Design review of a nanobody against Gemella ribosome-binding factor A

The target, ribosome-binding factor A from Gemella: MSELRVNRLAEQIKKEITYVLATKVKNHDLGFVTVTEVALTGDYSQAKVFYTVLGGEREKEKTKEAFKKIKGFVKSEVAKKIKIRKFPELIFQYDTTAEYALHIESLIASVSKKENNEE

The starting nanobody: QLQLVESGGGLVQPGGSLRLSCAASGFSFELYHMAWVRQPHGKGLEYIATINFNGSKKYYSDSVKGRFTISRDNAKNTLYLQMNSLKPEDTAMYYCARLNDDGSISDEYKGQGTQVTVSS

The two are predicted to dock like this:
Amino acid sequence: MSELRVNRLAEQIKKEITYVLATKVKNHDLGFVTVTEVALTGDYSQAKVFYTVLGGEREKEKTKEAFKKIKGFVKSEVAKKIKIRKFPELIFQYDTTAEYALHIESLIASVSKKENNEE
Amino acid sequence: QLQLVESGGGLVQPGGSLRLSCAASGFSFELYHMAWVRQPHGKGLEYIATINFNGSKKYYSDSVKGRFTISRDNAKNTLYLQMNSLKPEDTAMYYCARLNDDGSISDEYKGQGTQVTVSS
């Protein structure tokens, strides 16, 4: 029951962030971003926003830096629409699970990177 | 301070089962993707399974697919590995790990391990 409320709020946050990023952000370095999931803590203090962006490593880095600059604006805009006592801190993180779904062998190599390099 | 404490290892005969647990503390467990990895004696780390932050996506290495099941209980801050149809080649130290943002594992986000020995 409380899990259902957390999930519904997380989906609502996902929708509102997606809208704000698509319509209200003018930062060119953001790129073609898709919000994939929102993970919300049980106390509503933090919301981790998982995203993908079209392109390679250069685009991923530009988008990461863009999120640092726009984070406060996005939080402010979404908080206008979502009426809760204290709006969570937003944490933007690239969604690596999309890469796992496509390349399981790459996941194995990534997990072992440091250990294998020294052997 | 982040802590991951694995348990449930032991000695088991081939074909047997074990369930590993990993108690997590010092971070918001429900925000992180998690993994199980193992290290056979004298060998490198081998990836076993990953699970995303809410448990909706699970991935397995080919060596364990169909025999092992990863799961999590975010209310209890606990990660699990159900191991069925165990084989001698499953003998290893098993580690619970929190995945970095790039999907890698660093030593500071890996527990101390629990030994699993599959032997007649």

Residues are numbered sequentially along each chain, without an antibody numbering scheme. The site spanned a face of the target's β-sheet and a nearby helix. On the sheet, exposed nonpolar residues, Ala39 and Phe50, lay among the charged Glu37 and Lys48 and the polar Gln46 and Gln93. The starting binder covered this face with Leu31 and His33 of its first variable loop (CDR1), Phe53 of CDR2 and Asp101 of CDR3. Its Glu30 met the target loop at Thr41 and Gly42, while its framework residues Tyr47 and Tyr59 rested against the helix bearing target Tyr100, Ile104 and Ile108.

All structures and effects on binding here were computed from a model's assessment of the interface, and none was measured.

1. Swapping Tyr32 to Glu and Tyr59 to Gln was predicted to strengthen binding. Binder Tyr32 had only grazed target Lys48, whereas the negatively charged Glu formed a salt bridge with it. Gln59 lay against target Tyr100, as the tyrosine had. Binder Ser28 gained a hydrogen bond to target Gln46, and the backbone of binder Leu31 lost one to Lys48. The charge pair was a plausible, though not isolated, cause of the gain. This mutant became the running best.

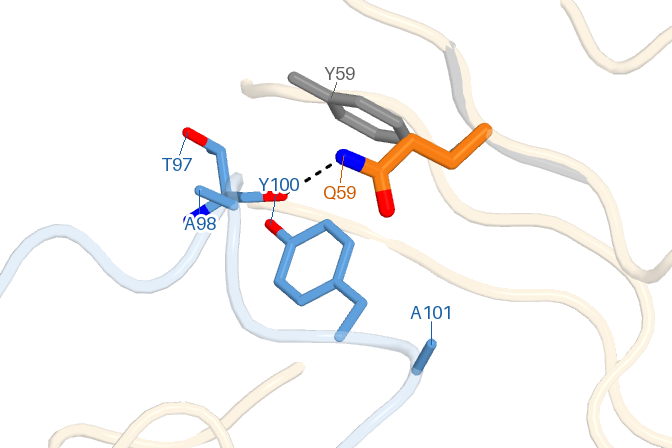
Tyr59 to Gln near target Thr97 and Tyr100, with the old binder laid onto the new pose, the old side chain gray, the new one orange and target residues blue. In every panel, a dashed line is a polar contact in that particular model; the discussion ignores those that don't recur across predictions.

2. With Glu32 to Asp and His33 to Leu, the binder was far less likely to bind, by the model. It could not be placed reliably, so there were no new contacts to read. The shorter Asp may have fallen short of target Lys48, and Leu lacked the flat ring that His had set against target Phe50 and Thr97. Neither swap was kept.

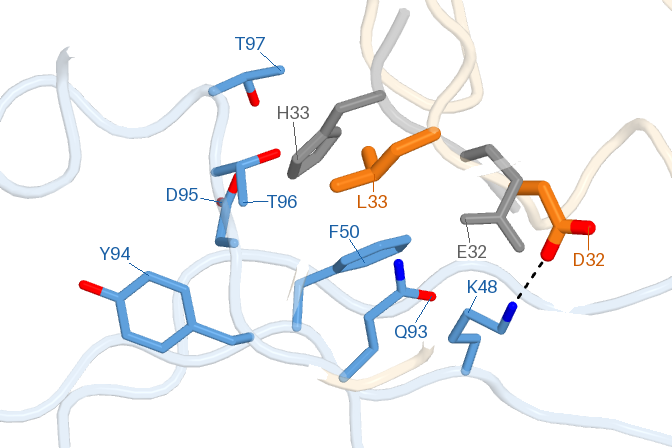
His33 to Leu and Glu32 to Asp, with target Lys48, Phe50 and Thr97.

3. Leu31 to Phe with Phe53 to Glu was strongly disfavored by the calculation, and the running best stood. No dependable complex emerged. Binder Leu31 had nestled among target Ala39, Leu40, Thr41, Gln46 and Lys48, where a rigid ring might not fit. Binder Phe53 had covered target Glu37, Ala39 and Phe50, so Glu probably traded nonpolar contact for repulsion between acids.

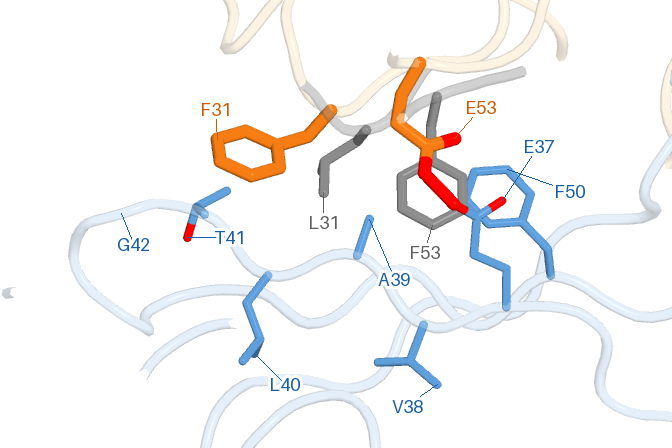
Leu31 to Phe and Phe53 to Glu, with target Glu37, Ala39, Thr41 and Phe50.

4. Changing Glu32 to Gly and Thr50 to Val was predicted to be severely damaging. The binder's position became uncertain, and the mutant was dropped. Gly removed the side chain that had paired with target Lys48 and may have loosened CDR1. Binder Thr50 had touched target Tyr100, a contact that gave no obvious reason to reject the similarly sized Val.

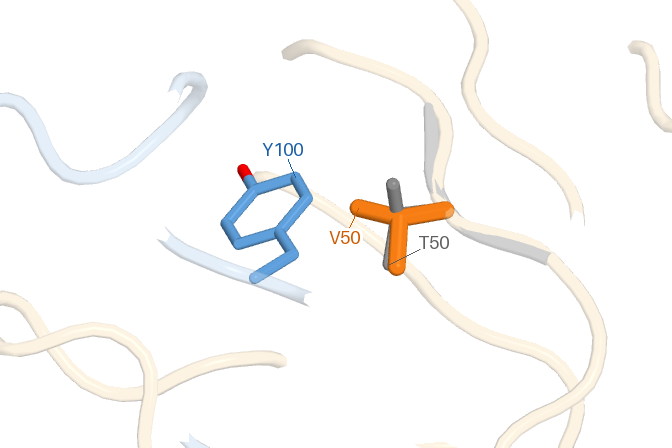
Thr50 to Val beside target Tyr100, with the mutant laid onto the earlier design's pose.

5. The mutant carrying Phe53 to Tyr and Glu108 to Phe was inferior by the score. Binder Tyr53 retained the ring's contacts and added a hydrogen bond to target Glu37. Binder Phe108 reached target Val111, where Glu had had no lasting partner. These added contacts did not explain the decline, and both swaps were discarded.

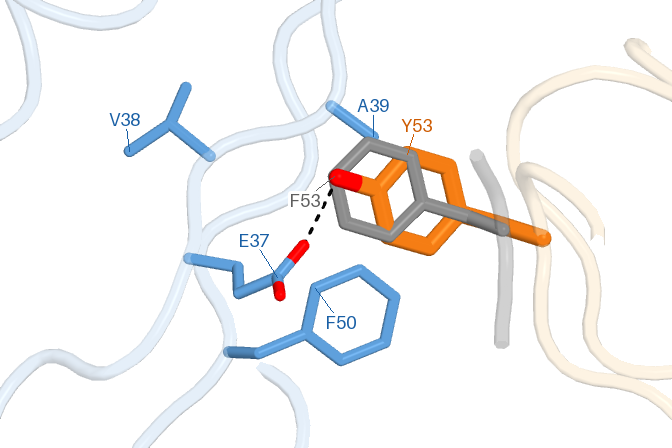
Phe53 to Tyr, with target Glu37, Val38, Ala39 and Phe50.

6. Gln59 to Tyr and Asp102 to Ser were together predicted to be tolerated, with essentially no change. The binder shifted, and its residue 59 moved from target Tyr100 to Ala101. Ser102, like Asp, only brushed target Thr96. New hydrogen bonds to target Glu37 and Gln93 may have been offset by binder Phe53 leaving target Phe50. The running best was retained.

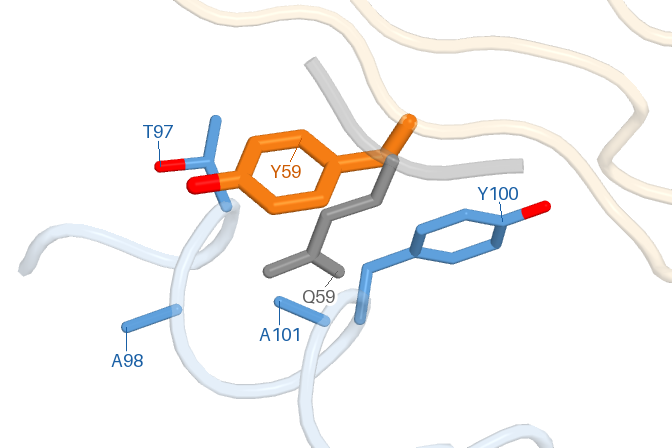
Gln59 to Tyr, with target Thr97, Tyr100 and Ala101.

7. His33 to Arg with Phe53 to Trp was favored by the calculation. Arg33 kept the contact with target Phe50 and formed salt bridges with target Glu37 and Asp95. The larger Trp53 left Phe50 but spread across target Glu37 through Leu40, hydrogen-bonded to the Val38 backbone and reached Val6, Asn7 and Ala10 in the target's first helix. Binder Asn52 and Asn54 gained hydrogen bonds to target Glu37 and Asn7, respectively. Either swap could have supplied the benefit, and both entered the running best.

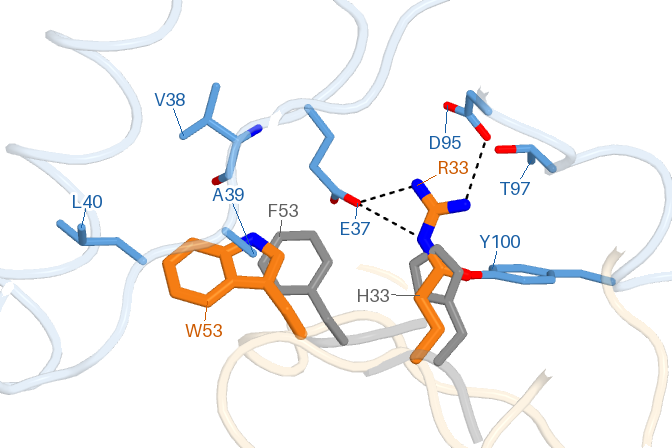
Phe53 to Trp and His33 to Arg, with target Glu37, Val38, Leu40 and Asp95.

8. Swapping Arg33 to Met and Asn52 to Lys was predicted to weaken binding greatly. Met33 touched target Tyr100 but gave up Phe50 and both salt bridges. Lys52 replaced a hydrogen bond to target Glu37 with a salt bridge, yet binder Trp53 lost target Val6, Ala10 and Leu40. One new charge pair apparently could not repay those losses, and the mutant was set aside.

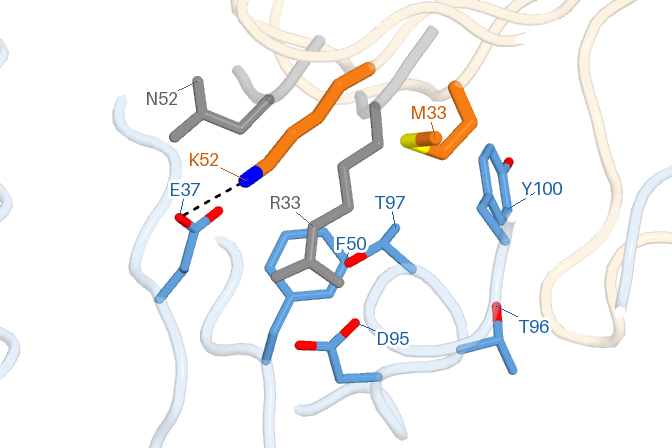
Arg33 to Met and Asn52 to Lys, with target Glu37, Phe50, Asp95 and Tyr100.

9. Arg33 to Ile with Asp107 to Ile was far inferior by the score and was not kept. The model found no convincing arrangement. Binder Asp107 had made no consistent target contact, so suspicion fell mainly on position 33, where a short, branched hydrocarbon could not pair with target Glu37 or Asp95.

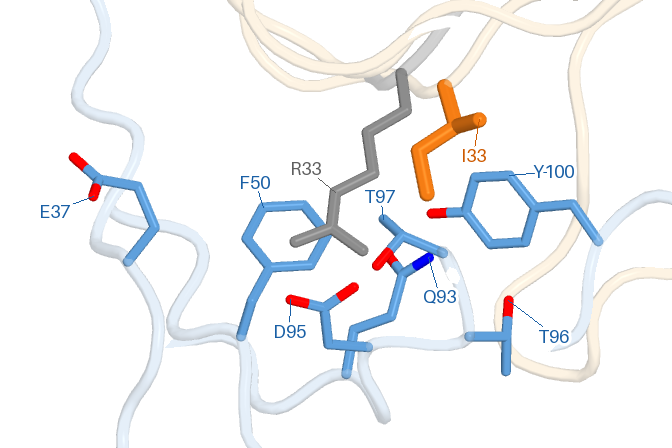
Arg33 to Ile, with target Glu37, Phe50 and Asp95.

10. Glu32 to Lys and Gly103 to Pro made the binder much less likely to bind, by the model. Its placement was unresolved, and the running best stayed. Lys32 would have faced a like charge in target Lys48. Binder Gly103 had only skimmed target Thr96 and Leu107, but proline's restricted backbone may have distorted CDR3.

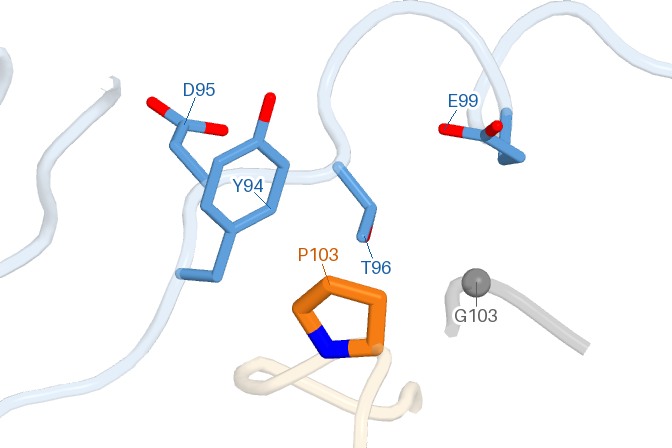
Gly103 to Pro near target Tyr94, Asp95 and Thr96, with the mutant laid onto the earlier design's pose.

11. The pair Glu30 to Thr and Arg33 to Leu was predicted to be highly damaging. It yielded no trustworthy structure and was dropped. Binder Glu30 had leaned on target Thr41 and hydrogen-bonded to the Gly42 backbone, perhaps beyond the reach of Thr. Leu33 could not have maintained the arginine's salt bridges.

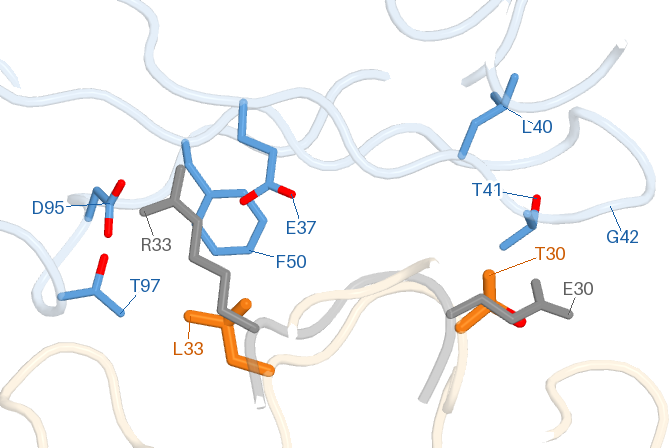
Arg33 to Leu and Glu30 to Thr, with target Glu37, Thr41, Gly42 and Asp95.

12. Leu31 to Asp with Ser104 to Met was heavily disfavored by the calculation, leaving the running best unchanged. The binder found no well-defined position. Its Ser104 had lacked a regular partner, so the likelier cause was a charge replacing leucine's nonpolar contact around target Ala39 and Leu40.

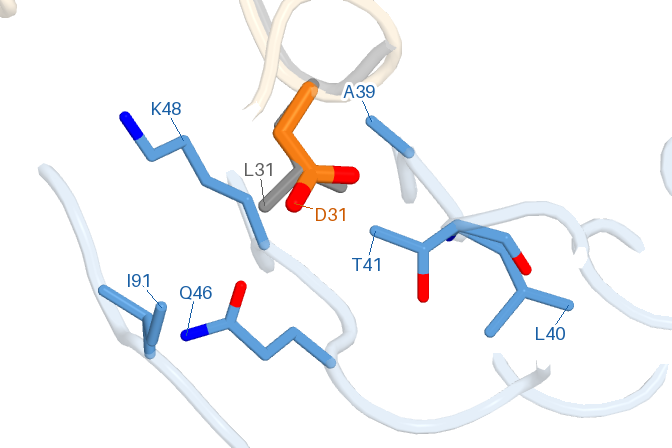
Leu31 to Asp near target Ala39, Leu40 and Lys48, with the mutant laid onto the earlier design's pose.

13. Changing Arg33 to Leu and Asp107 to Glu was predicted to weaken binding sharply. In a shifted complex, Leu33 touched target Phe50 and Gln93, and Glu107 newly reached target Lys114. The arginine's salt bridges vanished, along with hydrogen bonds to target Gln46 and Glu37 and the contact of binder Trp53 with target Val6. The losses presumably outweighed the gains, and neither swap was kept.

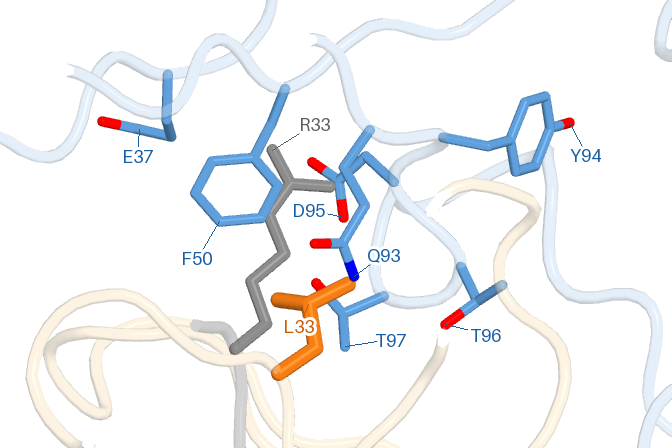
Arg33 to Leu, with target Glu37, Phe50, Gln93 and Asp95.

14. Arg33 to Phe with Leu99 to Phe was predicted to be advantageous. Phe33 gave up the salt bridges and lay against target Glu37, Phe50 and Thr97. Phe99 lightly touched target Gln93 and Thr96, where Leu had made no stable contact. Binder Trp53, Gln59 and Asn100 gained hydrogen bonds to target Glu37, Thr97 and Gln93, respectively. His, Arg and Phe all carry a flat group that Leu, Ile and Met lack, so shape may have mattered more than charge at position 33, although it was never changed alone. Both swaps were carried forward.

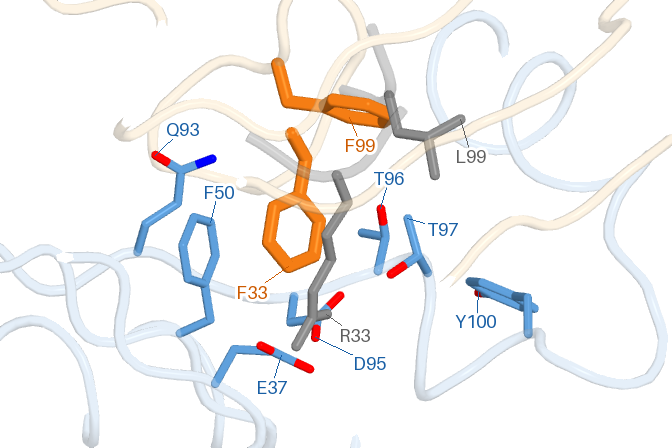
Arg33 to Phe and Leu99 to Phe, with target Glu37, Phe50, Gln93 and Thr97.

15. With Trp53 to Phe and Gln59 to Tyr, the mutant was less likely to bind, by the model. The binder moved, and Phe53 covered only target Glu37, Val38 and Ala39, losing the first helix, Leu40 and both hydrogen bonds. Tyr59 touched target Thr97 without the glutamine's bond to its backbone. The smaller ring at position 53 seemed the likelier cause. The running best was unchanged.

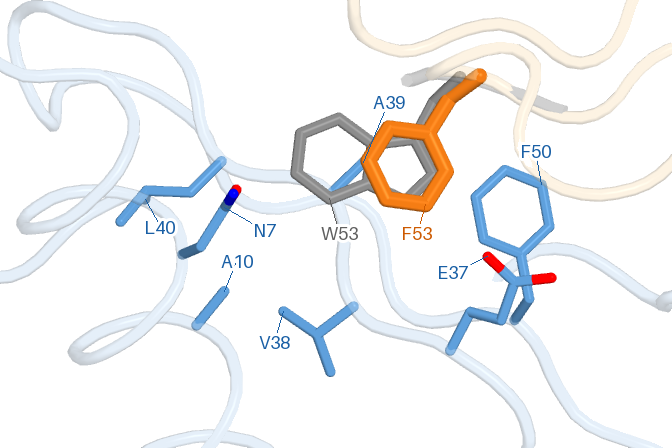
Trp53 to Phe, with target Asn7, Ala10, Glu37 and Val38.

16. Gln59 to Tyr with Asn100 to Thr was superior by the score, and both swaps were kept. Tyr59 again exchanged a hydrogen bond for packing against target Thr97. Binder Thr100 preserved the backbone hydrogen bond to target Gln93. Elsewhere, binder Asp102 gained a salt bridge with target Lys64, and binder Tyr47 gained target Tyr100 while losing Leu107. The branched Thr may have helped position CDR3, but neither swap was tested alone.

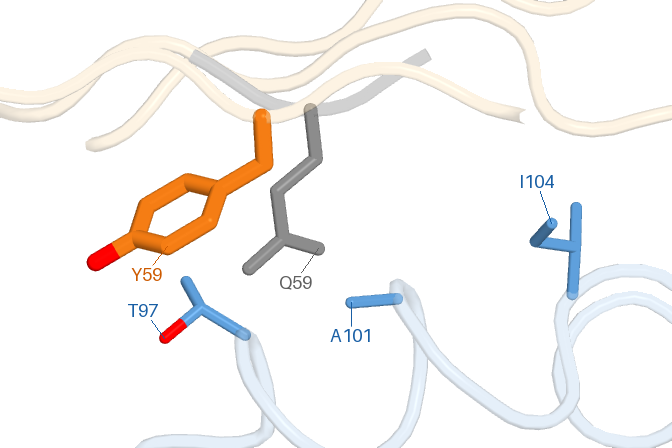
Gln59 to Tyr, with target Thr97, Ala101 and Ile104.

Mutant 16 was the best design overall: QLQLVESGGGLVQPGGSLRLSCAASGFSFELEFMAWVRQPHGKGLEYIATINWNGSKKYYSDSVKGRFTISRDNAKNTLYLQMNSLKPEDTAMYYCARFTDDGSISDEYKGQGTQVTVSS

It was far more likely to bind than the start, by the model, and its interface was predicted with confidence. The net swaps were Tyr32 to Glu, His33 to Phe, Phe53 to Trp, Leu99 to Phe and Asn100 to Thr.

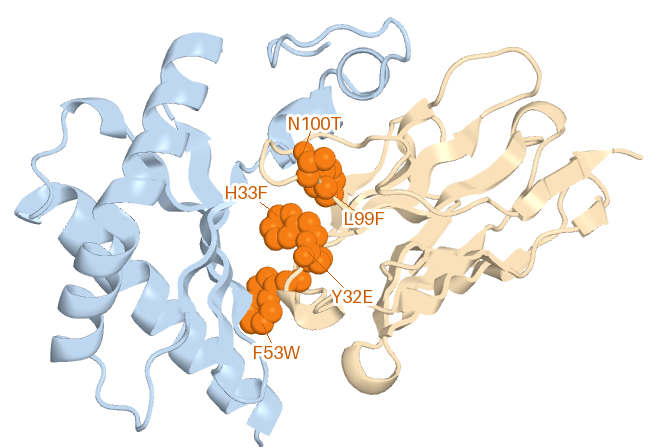
The final complex, with the target pale blue, the binder pale orange and side chains that differ from the start as orange spheres.

Against this target, the predictions favored nonpolar cover for the sheet, bordered by matched polar groups. Binder position 53 suited Trp, large enough to span the target's Glu37 to Leu40 strand and its first helix. Position 33 suited a flat side chain over target Phe50, either Phe or Arg. Nearby, the favored designs kept binder Leu31 at target Ala39 and Leu40, Glu32 opposite target Lys48, and Glu30 at the target's Gly42 loop. In the final model, binder Asn52 and Lys57 paired with target Glu37, and the rings of binder Tyr47, Tyr59 and Phe99 lined the helix from target Thr97 to Ile108. The CDR3 backbone hydrogen-bonded to target Gln93, Tyr94 and Thr96. Binder position 59 accepted Gln or Tyr, depending on context.

The predictions disfavored binders with Leu, Ile or Met at 33; Asp, Gly or Lys at 32; Phe or Asp at 31; and Glu, Tyr or a return to Phe at 53. Because every mutant carried two swaps, each of these preferences remained an inference.